# Mutations in a minibinder against bacterial arsenate reductase

The site on bacterial arsenate reductase considered here poses a mixed chemical problem. Its helices and loops carry many acidic side chains, interspersed with leucine, valine, alanine and glycine. A binder has to cover the nonpolar patches without burying carboxylates that lack a partner. All structures and binding effects described here come from computation, not measurement.

Target sequence: MKATIYHNPNCGTSRKTLEILRNGGAEVRVIEYLKTPPSREELMRLYERGGITPREGLRAKEALARELGLTDPDVADGAILDAMMEHPILIQRPLVETEKGVKLCRPQDEVRELL

Starting binder, 75 residues: GPRRYSVREAEERLKRVLRRQGISFDPSKIKRVRAGRFVVFHFKARSKDGKERVNVVAMLKDGRLKIYIQRRRRR

Backbone model:
Amino acid sequence: MKATIYHNPNCGTSRKTLEILRNGGAEVRVIEYLKTPPSREELMRLYERGGITPREGLRAKEALARELGLTDPDVADGAILDAMMEHPILIQRPLVETEKGVKLCRPQDEVRELL
Amino acid sequence: GPRRYSVREAEERLKRVLRRQGISFDPSKIKRVRAGRFVVFHFKARSKDGKERVNVVAMLKDGRLKIYIQRRRRR
């Protein structure tokens, strides 16, 4: 089974998710999204496939998210996406895609549903 | 190419758009936050008839302005 993970190696949840994928026998493609961010279109496709809103995909604990006003629930999804494209640190991780779907794997055990 | 706005020009265009949409706002509450190549304007406003709360986000990147307006009925 092939899997793609949008990975941050400095994130414990992201590392644990990758470990579960590899232990499950998946052929894993690792994208370090902070270095190689997805396009807006690609991120939208992933979120749509996973039933994930841009707000659910926002790393709200980032100081930048609050500084830009993105944590205000009245902020439109398009604004959140545009901010993510400029500042990939705002993208919540890990995001995983397999043949079975897309999930934001927090906690990491969510990834087992994609295996 | 498409018109490119300075920060001052973008704010003035934002104000014109809001006025055309019947949105009343306090100009002193329009805050600018710079983050990399973005300048972001974020503030609360109201419809002129007072019936709606309005949230405004405008993002200026490379001279191009995108405006996001969310309206919610007041309680």

The binder meets the site with four β-strands. V40 and H42 on its second strand lie against target L68 and G69, while its K44, R53 and R72 pair with target D74. Binder Y68, on the fourth strand, rests on target A76, G78 and A79 and hydrogen-bonds to the G78 backbone and to D82. All mutations are in the binder, and each variant is made from and compared with the running best, initially the starting design.

1. With H42F+K61Y+Y68I, predicted affinity falls sharply. The complex cannot be modelled with confidence, so the new contacts are unknown. Isoleucine lacks the ring and hydroxyl of binder Y68, and tyrosine at position 61, on the third strand, cannot keep the salt bridge to target E86. Either loss may contribute, as may the replacement of H42.

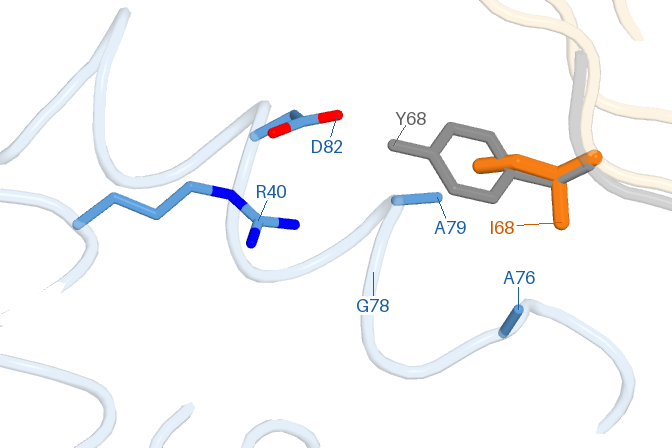
Y68I, laid onto the earlier design's pose near target G78, A79 and D82, with the old side chain in gray, the new one in orange and target residues in blue. These views use one predicted model apiece and draw its polar contacts as dashes; the text counts only contacts that most of the models share.

2. R37K+F38Y+V40L is predicted to bind far more weakly, and no reliable pose emerges. Binder R37 is a loop residue with no steady target contact, whereas second-strand F38 lies on target A83 and E86, and V40 on target L68. Enlarging both strand residues may crowd the interface, although the mutations are not tested separately.

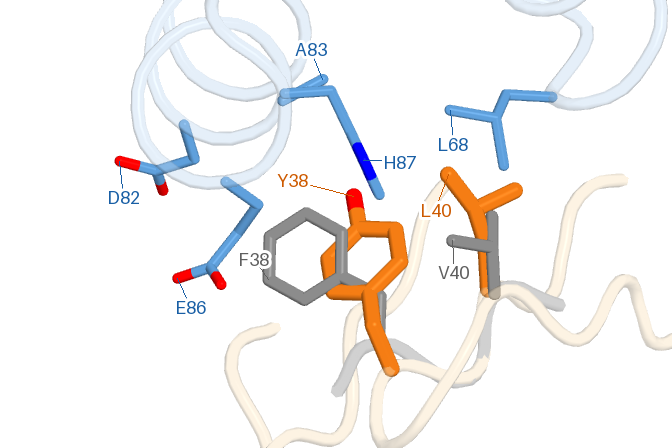
F38Y and V40L, with target L68, A83 and E86.

3. R53Q+Y68E+Q70N lowers predicted affinity steeply, again without a dependable model. Binder R53, on the third strand, gives up the charge that pairs with target D74, and glutamate at position 68 would probably bring a carboxylate close to target D82. Both changes plausibly disfavor an acidic surface. Fourth-strand Q70 only grazes the target to begin with.

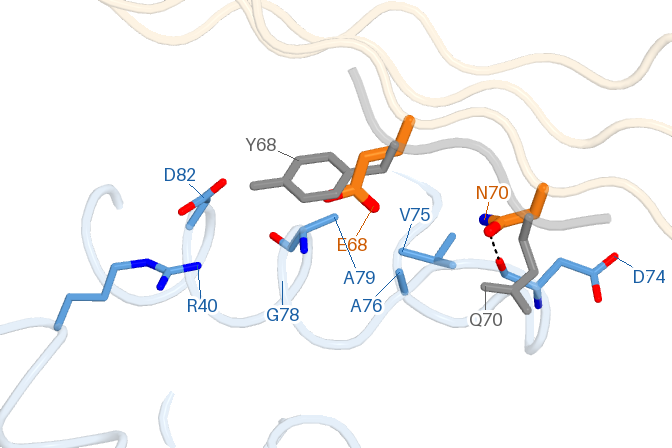
Y68E and Q70N, with target D74, A76 and D82.

4. For A35G+R53K+Y68D, predicted affinity drops a long way, and the binder's placement is uncertain. Lysine preserves the charge at position 53, but aspartate again puts an acid where tyrosine hydrogen-bonds to target D82. Glycine also removes the methyl group of first-strand A35, a residue that touches target H87 and hydrogen-bonds to it through the backbone.

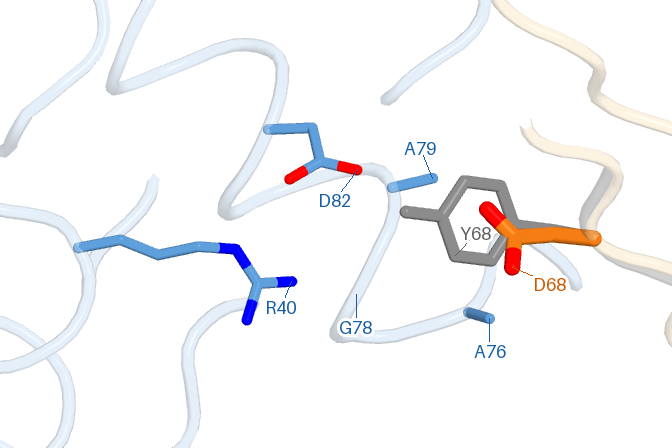
Y68D, laid onto the earlier design's pose, with target G78, A79 and D82.

5. A35I+F38H is predicted to bind much more weakly. No trustworthy pose results even though binder Y68 is retained. Both positions face the stretch around target E86 and H87, where a branched isoleucine may be too bulky and histidine may be too polar a substitute for phenylalanine.

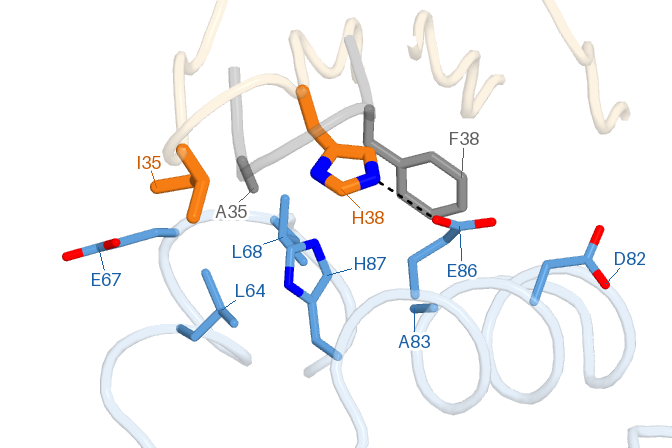
A35I and F38H, with target A83, E86 and H87.

6. With F38L+V40T+Y68F, predicted affinity rises sharply, and this variant becomes the running best. Binder L38 keeps the contact with target E86 but not A83, and T40 stays on target L68. Binder F68 covers the same patch as tyrosine, without its hydrogen bonds. Elsewhere, binder V33 reaches target E67, while H42 leaves target D72, contacts target L68 and hydrogen-bonds to the E67 backbone. The smaller leucine may let the sheet settle differently, but no mutation can take sole credit.

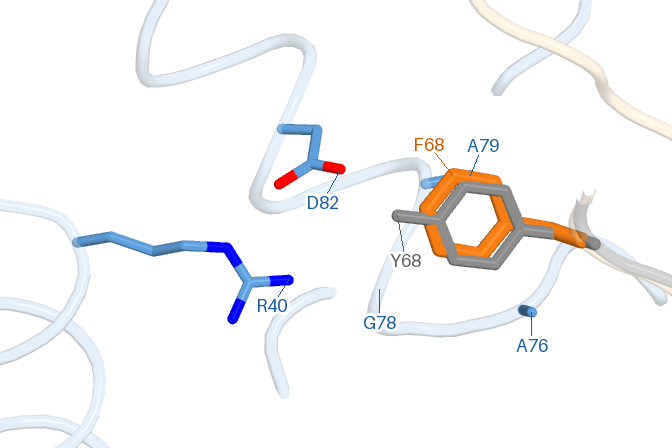
Y68F, with target A76, G78, A79 and D82.

7. F68Y+Q70K is predicted to bind more tightly and is carried forward. The restored hydroxyl of binder Y68 again hydrogen-bonds to the target's G78 backbone and D82. Binder K70 lies against target D74, as glutamine does, and adds positive charge there without forming a salt bridge, while binder K44 loses its bridge to D74. The recovered hydrogen bonds are a likely source of the gain, though lysine may share in it.

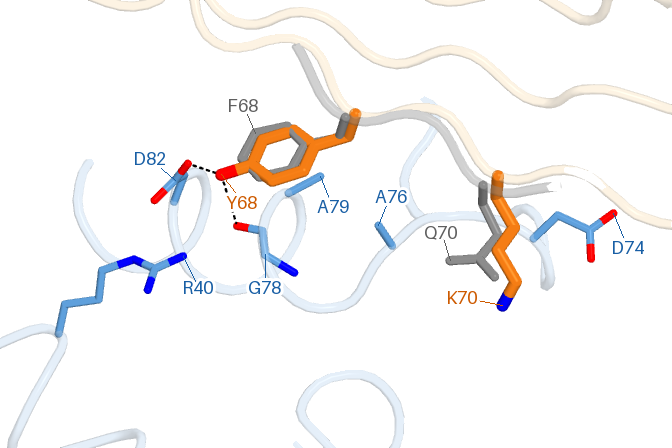
F68Y and Q70K, with target D74, G78 and D82.

8. A35N+H42I brings a large fall in predicted affinity. Binder N35 touches target L64 instead of H87, and the backbone hydrogen bond is gone. Binder I42 keeps target L68 but loses G69 and the bond to the E67 backbone. The unchanged binder Y68 also loses its contact with target A76 and its bond to G78, suggesting that the whole sheet shifts.

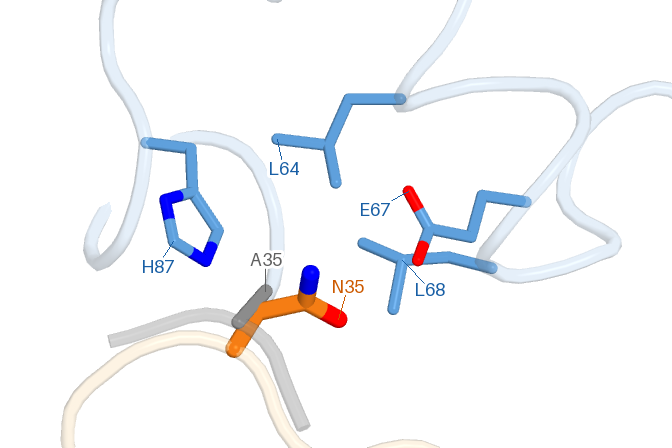
A35N, with target L64 and H87.

9. Predicted affinity rises with T40V+H42W, which becomes the running best. Binder V40 touches target L68 as threonine does, but with a wholly nonpolar side chain. Binder W42 retains the hydrogen bond to the target's E67 backbone and spreads over E67 as well as L68 and G69. Its indole combines an NH donor with a broader face than histidine offers, which may explain the gain. Binder R53 also regains a salt bridge with target D74.

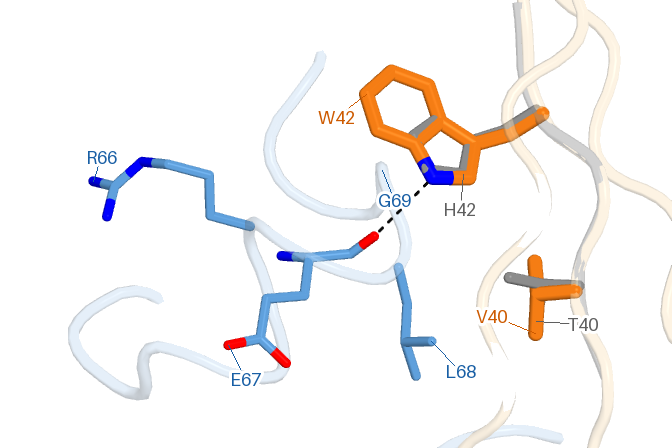
H42W and T40V, with target E67, L68 and G69.

10. N55S+K70R+R72L leaves predicted affinity about level, so the running best stands. Serine at third-strand position 55 still touches target D74. Leucine at fourth-strand position 72 forfeits the salt bridge to D74, but binder K44 gains one, and binder R70 hydrogen-bonds to the D74 backbone and reaches target A76. These changes may offset one another.

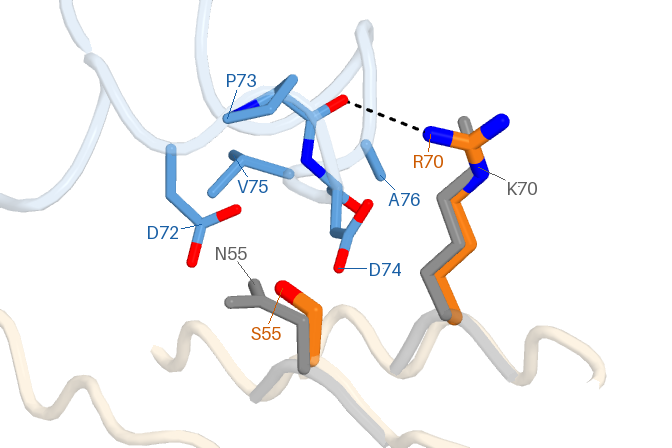
K70R and N55S, with target D74 and A76.

11. The L38F+Y68N variant is predicted to bind far more weakly, with no credible pose. Asparagine is probably too short to cover target A76, G78 and A79 while reaching D82 as tyrosine does. The mutation at position 38 also brings back a bulky ring beside target E86, and the two effects cannot be separated.

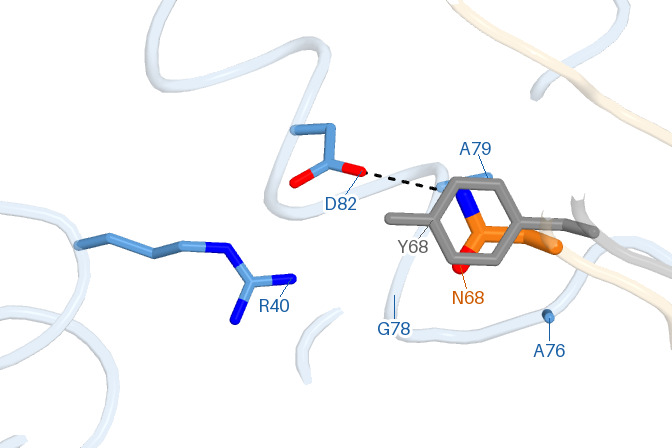
Y68N, with target A76, G78, A79 and D82.

12. With L38T+K70H, predicted affinity falls. Binder T38 still touches target E86, and H70 stays on target D74, adding a hydrogen bond to its backbone. The losses lie elsewhere: binder A35 no longer rests against target H87, V57 leaves target V75, and R53 loses its salt bridge to D74. A smaller residue at 38 or reduced positive charge at 70 could loosen the fit.

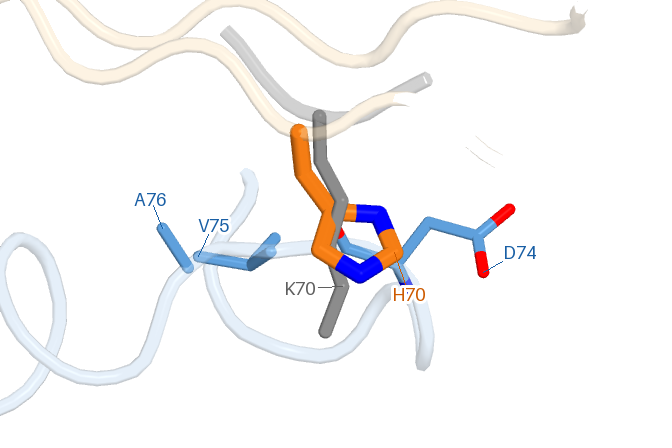
K70H, with target D74, V75 and A76.

13. A35L+R72G weakens predicted binding greatly. Binder L35 turns to target L64 and L68 and abandons H87, much as asparagine does in variant 8. Binder G72 has no stable contact to replace the salt bridge with target D74, and binder Y68 slips off target A76. Since variant 10 tolerates the loss of R72, suspicion falls on bulk at position 35, although glycine may also destabilize the fourth strand.

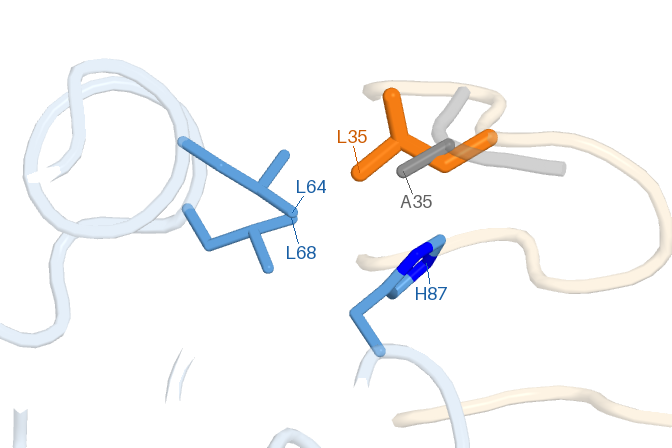
A35L, with target L64, L68 and H87.

14. W42H+N55F+K70N is predicted to bind much less tightly, and its pose is unresolved. Histidine offers less surface to target E67, L68 and G69, but it is present in earlier running bests and seems unlikely to explain so large a drop alone. A phenyl ring at position 55 and the loss of lysine at 70 may leave target D74 in poorer surroundings.

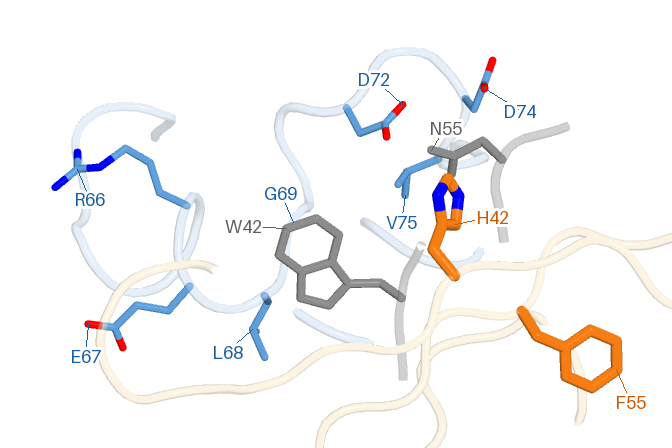
W42H and N55F, with target E67, L68, G69 and D74.

15. Predicted affinity falls steeply for R53Y+N55D+R72H. Binder Y53 makes no lasting contact, and H72 touches target D74 without a salt bridge, so both arginine pairings disappear. Binder D55 places a negative charge close to target D72 and D74, probably adding repulsion. Binder K44 picks up a bridge to D74, evidently too little to compensate, and binder M59 loses contact with target D82.

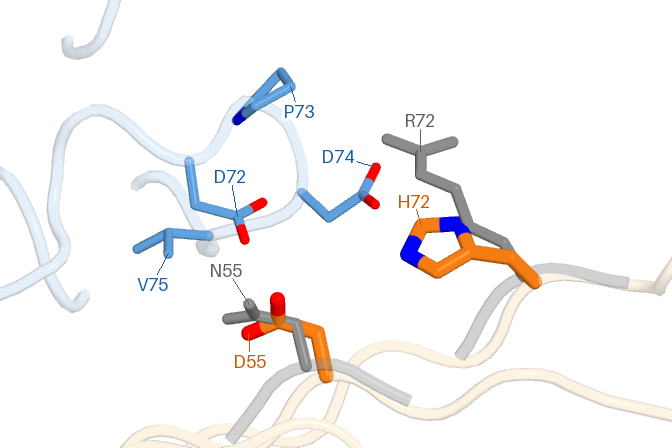
N55D and R72H, with target D72 and D74.

16. N55I+Y68S gives far weaker predicted binding and no well-defined complex. Serine keeps a hydroxyl at binder position 68 but lacks the ring that carries it toward target G78 and D82. Isoleucine, meanwhile, replaces a polar neighbor of target D74 with a branched hydrocarbon.

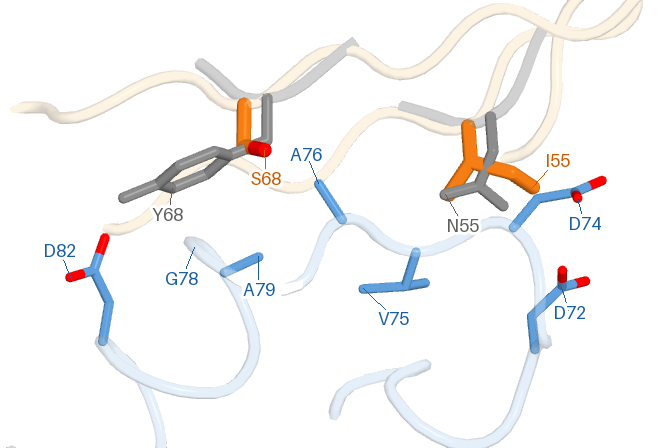
Y68S and N55I, with target D74, G78 and D82.

17. With W42F+Y68S, predicted affinity drops sharply. Binder S68 only brushes target A76 and A79 and makes neither of tyrosine's hydrogen bonds. Binder F42 still covers target L68 and G69 but, having no side-chain donor, loses the bond to the E67 backbone along with its packing against E67. The salt bridge from binder R53 to target D74 also disappears. Both aromatic sites are impaired, so each probably contributes.

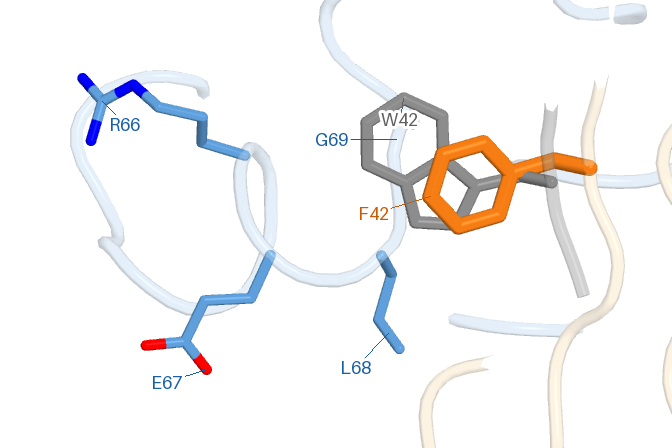
W42F, with target E67, L68 and G69.

18. R53Y+N55D+M59S is predicted to bind far more weakly, and the binder cannot be placed reliably. It repeats the unfavorable-looking charge changes at positions 53 and 55 from variant 15. In addition, serine removes most of third-strand M59, whose long side chain lies across target A79, D82 and A83.

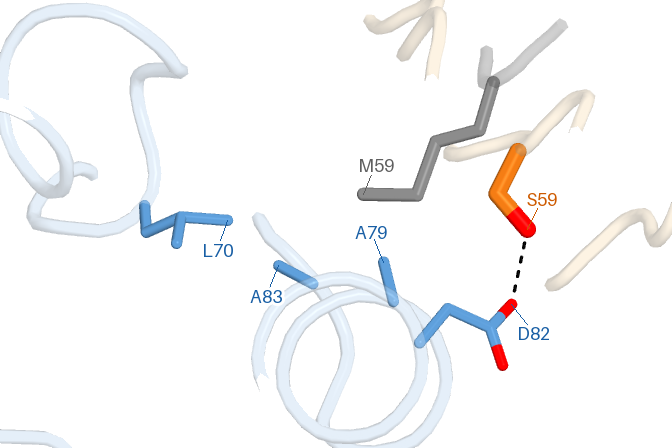
M59S, with target A79, D82 and A83.

The best design overall is variant 9, which differs from the start by F38L+H42W+Q70K. It is predicted to bind far more tightly than the starting binder, and its interface is modelled with confidence.

Final binder: GPRRYSVREAEERLKRVLRRQGISFDPSKIKRVRAGRLVVFWFKARSKDGKERVNVVAMLKDGRLKIYIKRRRRR

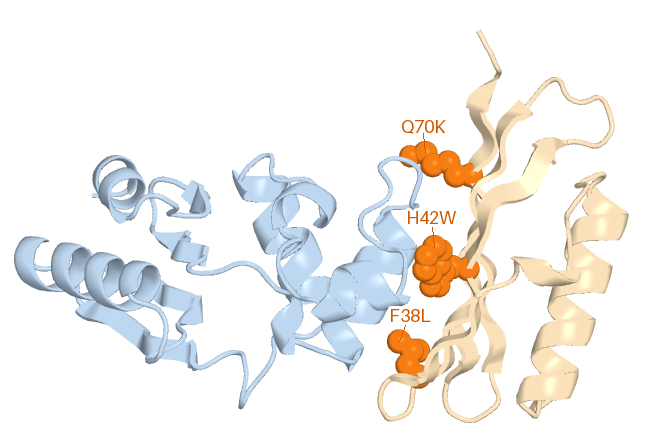
The final complex, with the target in pale blue, the binder in pale orange and the side chains that differ from the start as orange spheres.

Because every variant combines mutations, the preferences at individual positions remain inferences. The predictions favor two aromatic anchors that also donate hydrogen bonds. One is tyrosine at binder position 68, covering target A76, G78 and A79 and bonding to G78 and D82; phenylalanine is tolerated, but every nonaromatic replacement occurs in a variant with much lower predicted affinity. The other is tryptophan at binder position 42, lying over target E67, L68 and G69.

Around these anchors, the predictions favor modest nonpolar side chains on the binder: alanine at 35 beside target H87, leucine at 38 on target E86, valine at 40 on target L68, and methionine at 59 over target A79 and A83. They also favor basic residues facing the acids, with binder K44, R53, K70 and R72 around target D72 and D74, binder K61 at target E86, and binder K66 at target D82. The charges near D74 appear partly interchangeable, and position 55 suits a small, neutral, polar residue. The predictions argue against acids at binder positions 55 and 68, bulk at 35 and 55, rings at 38, and side chains at 42 that cannot donate a hydrogen bond.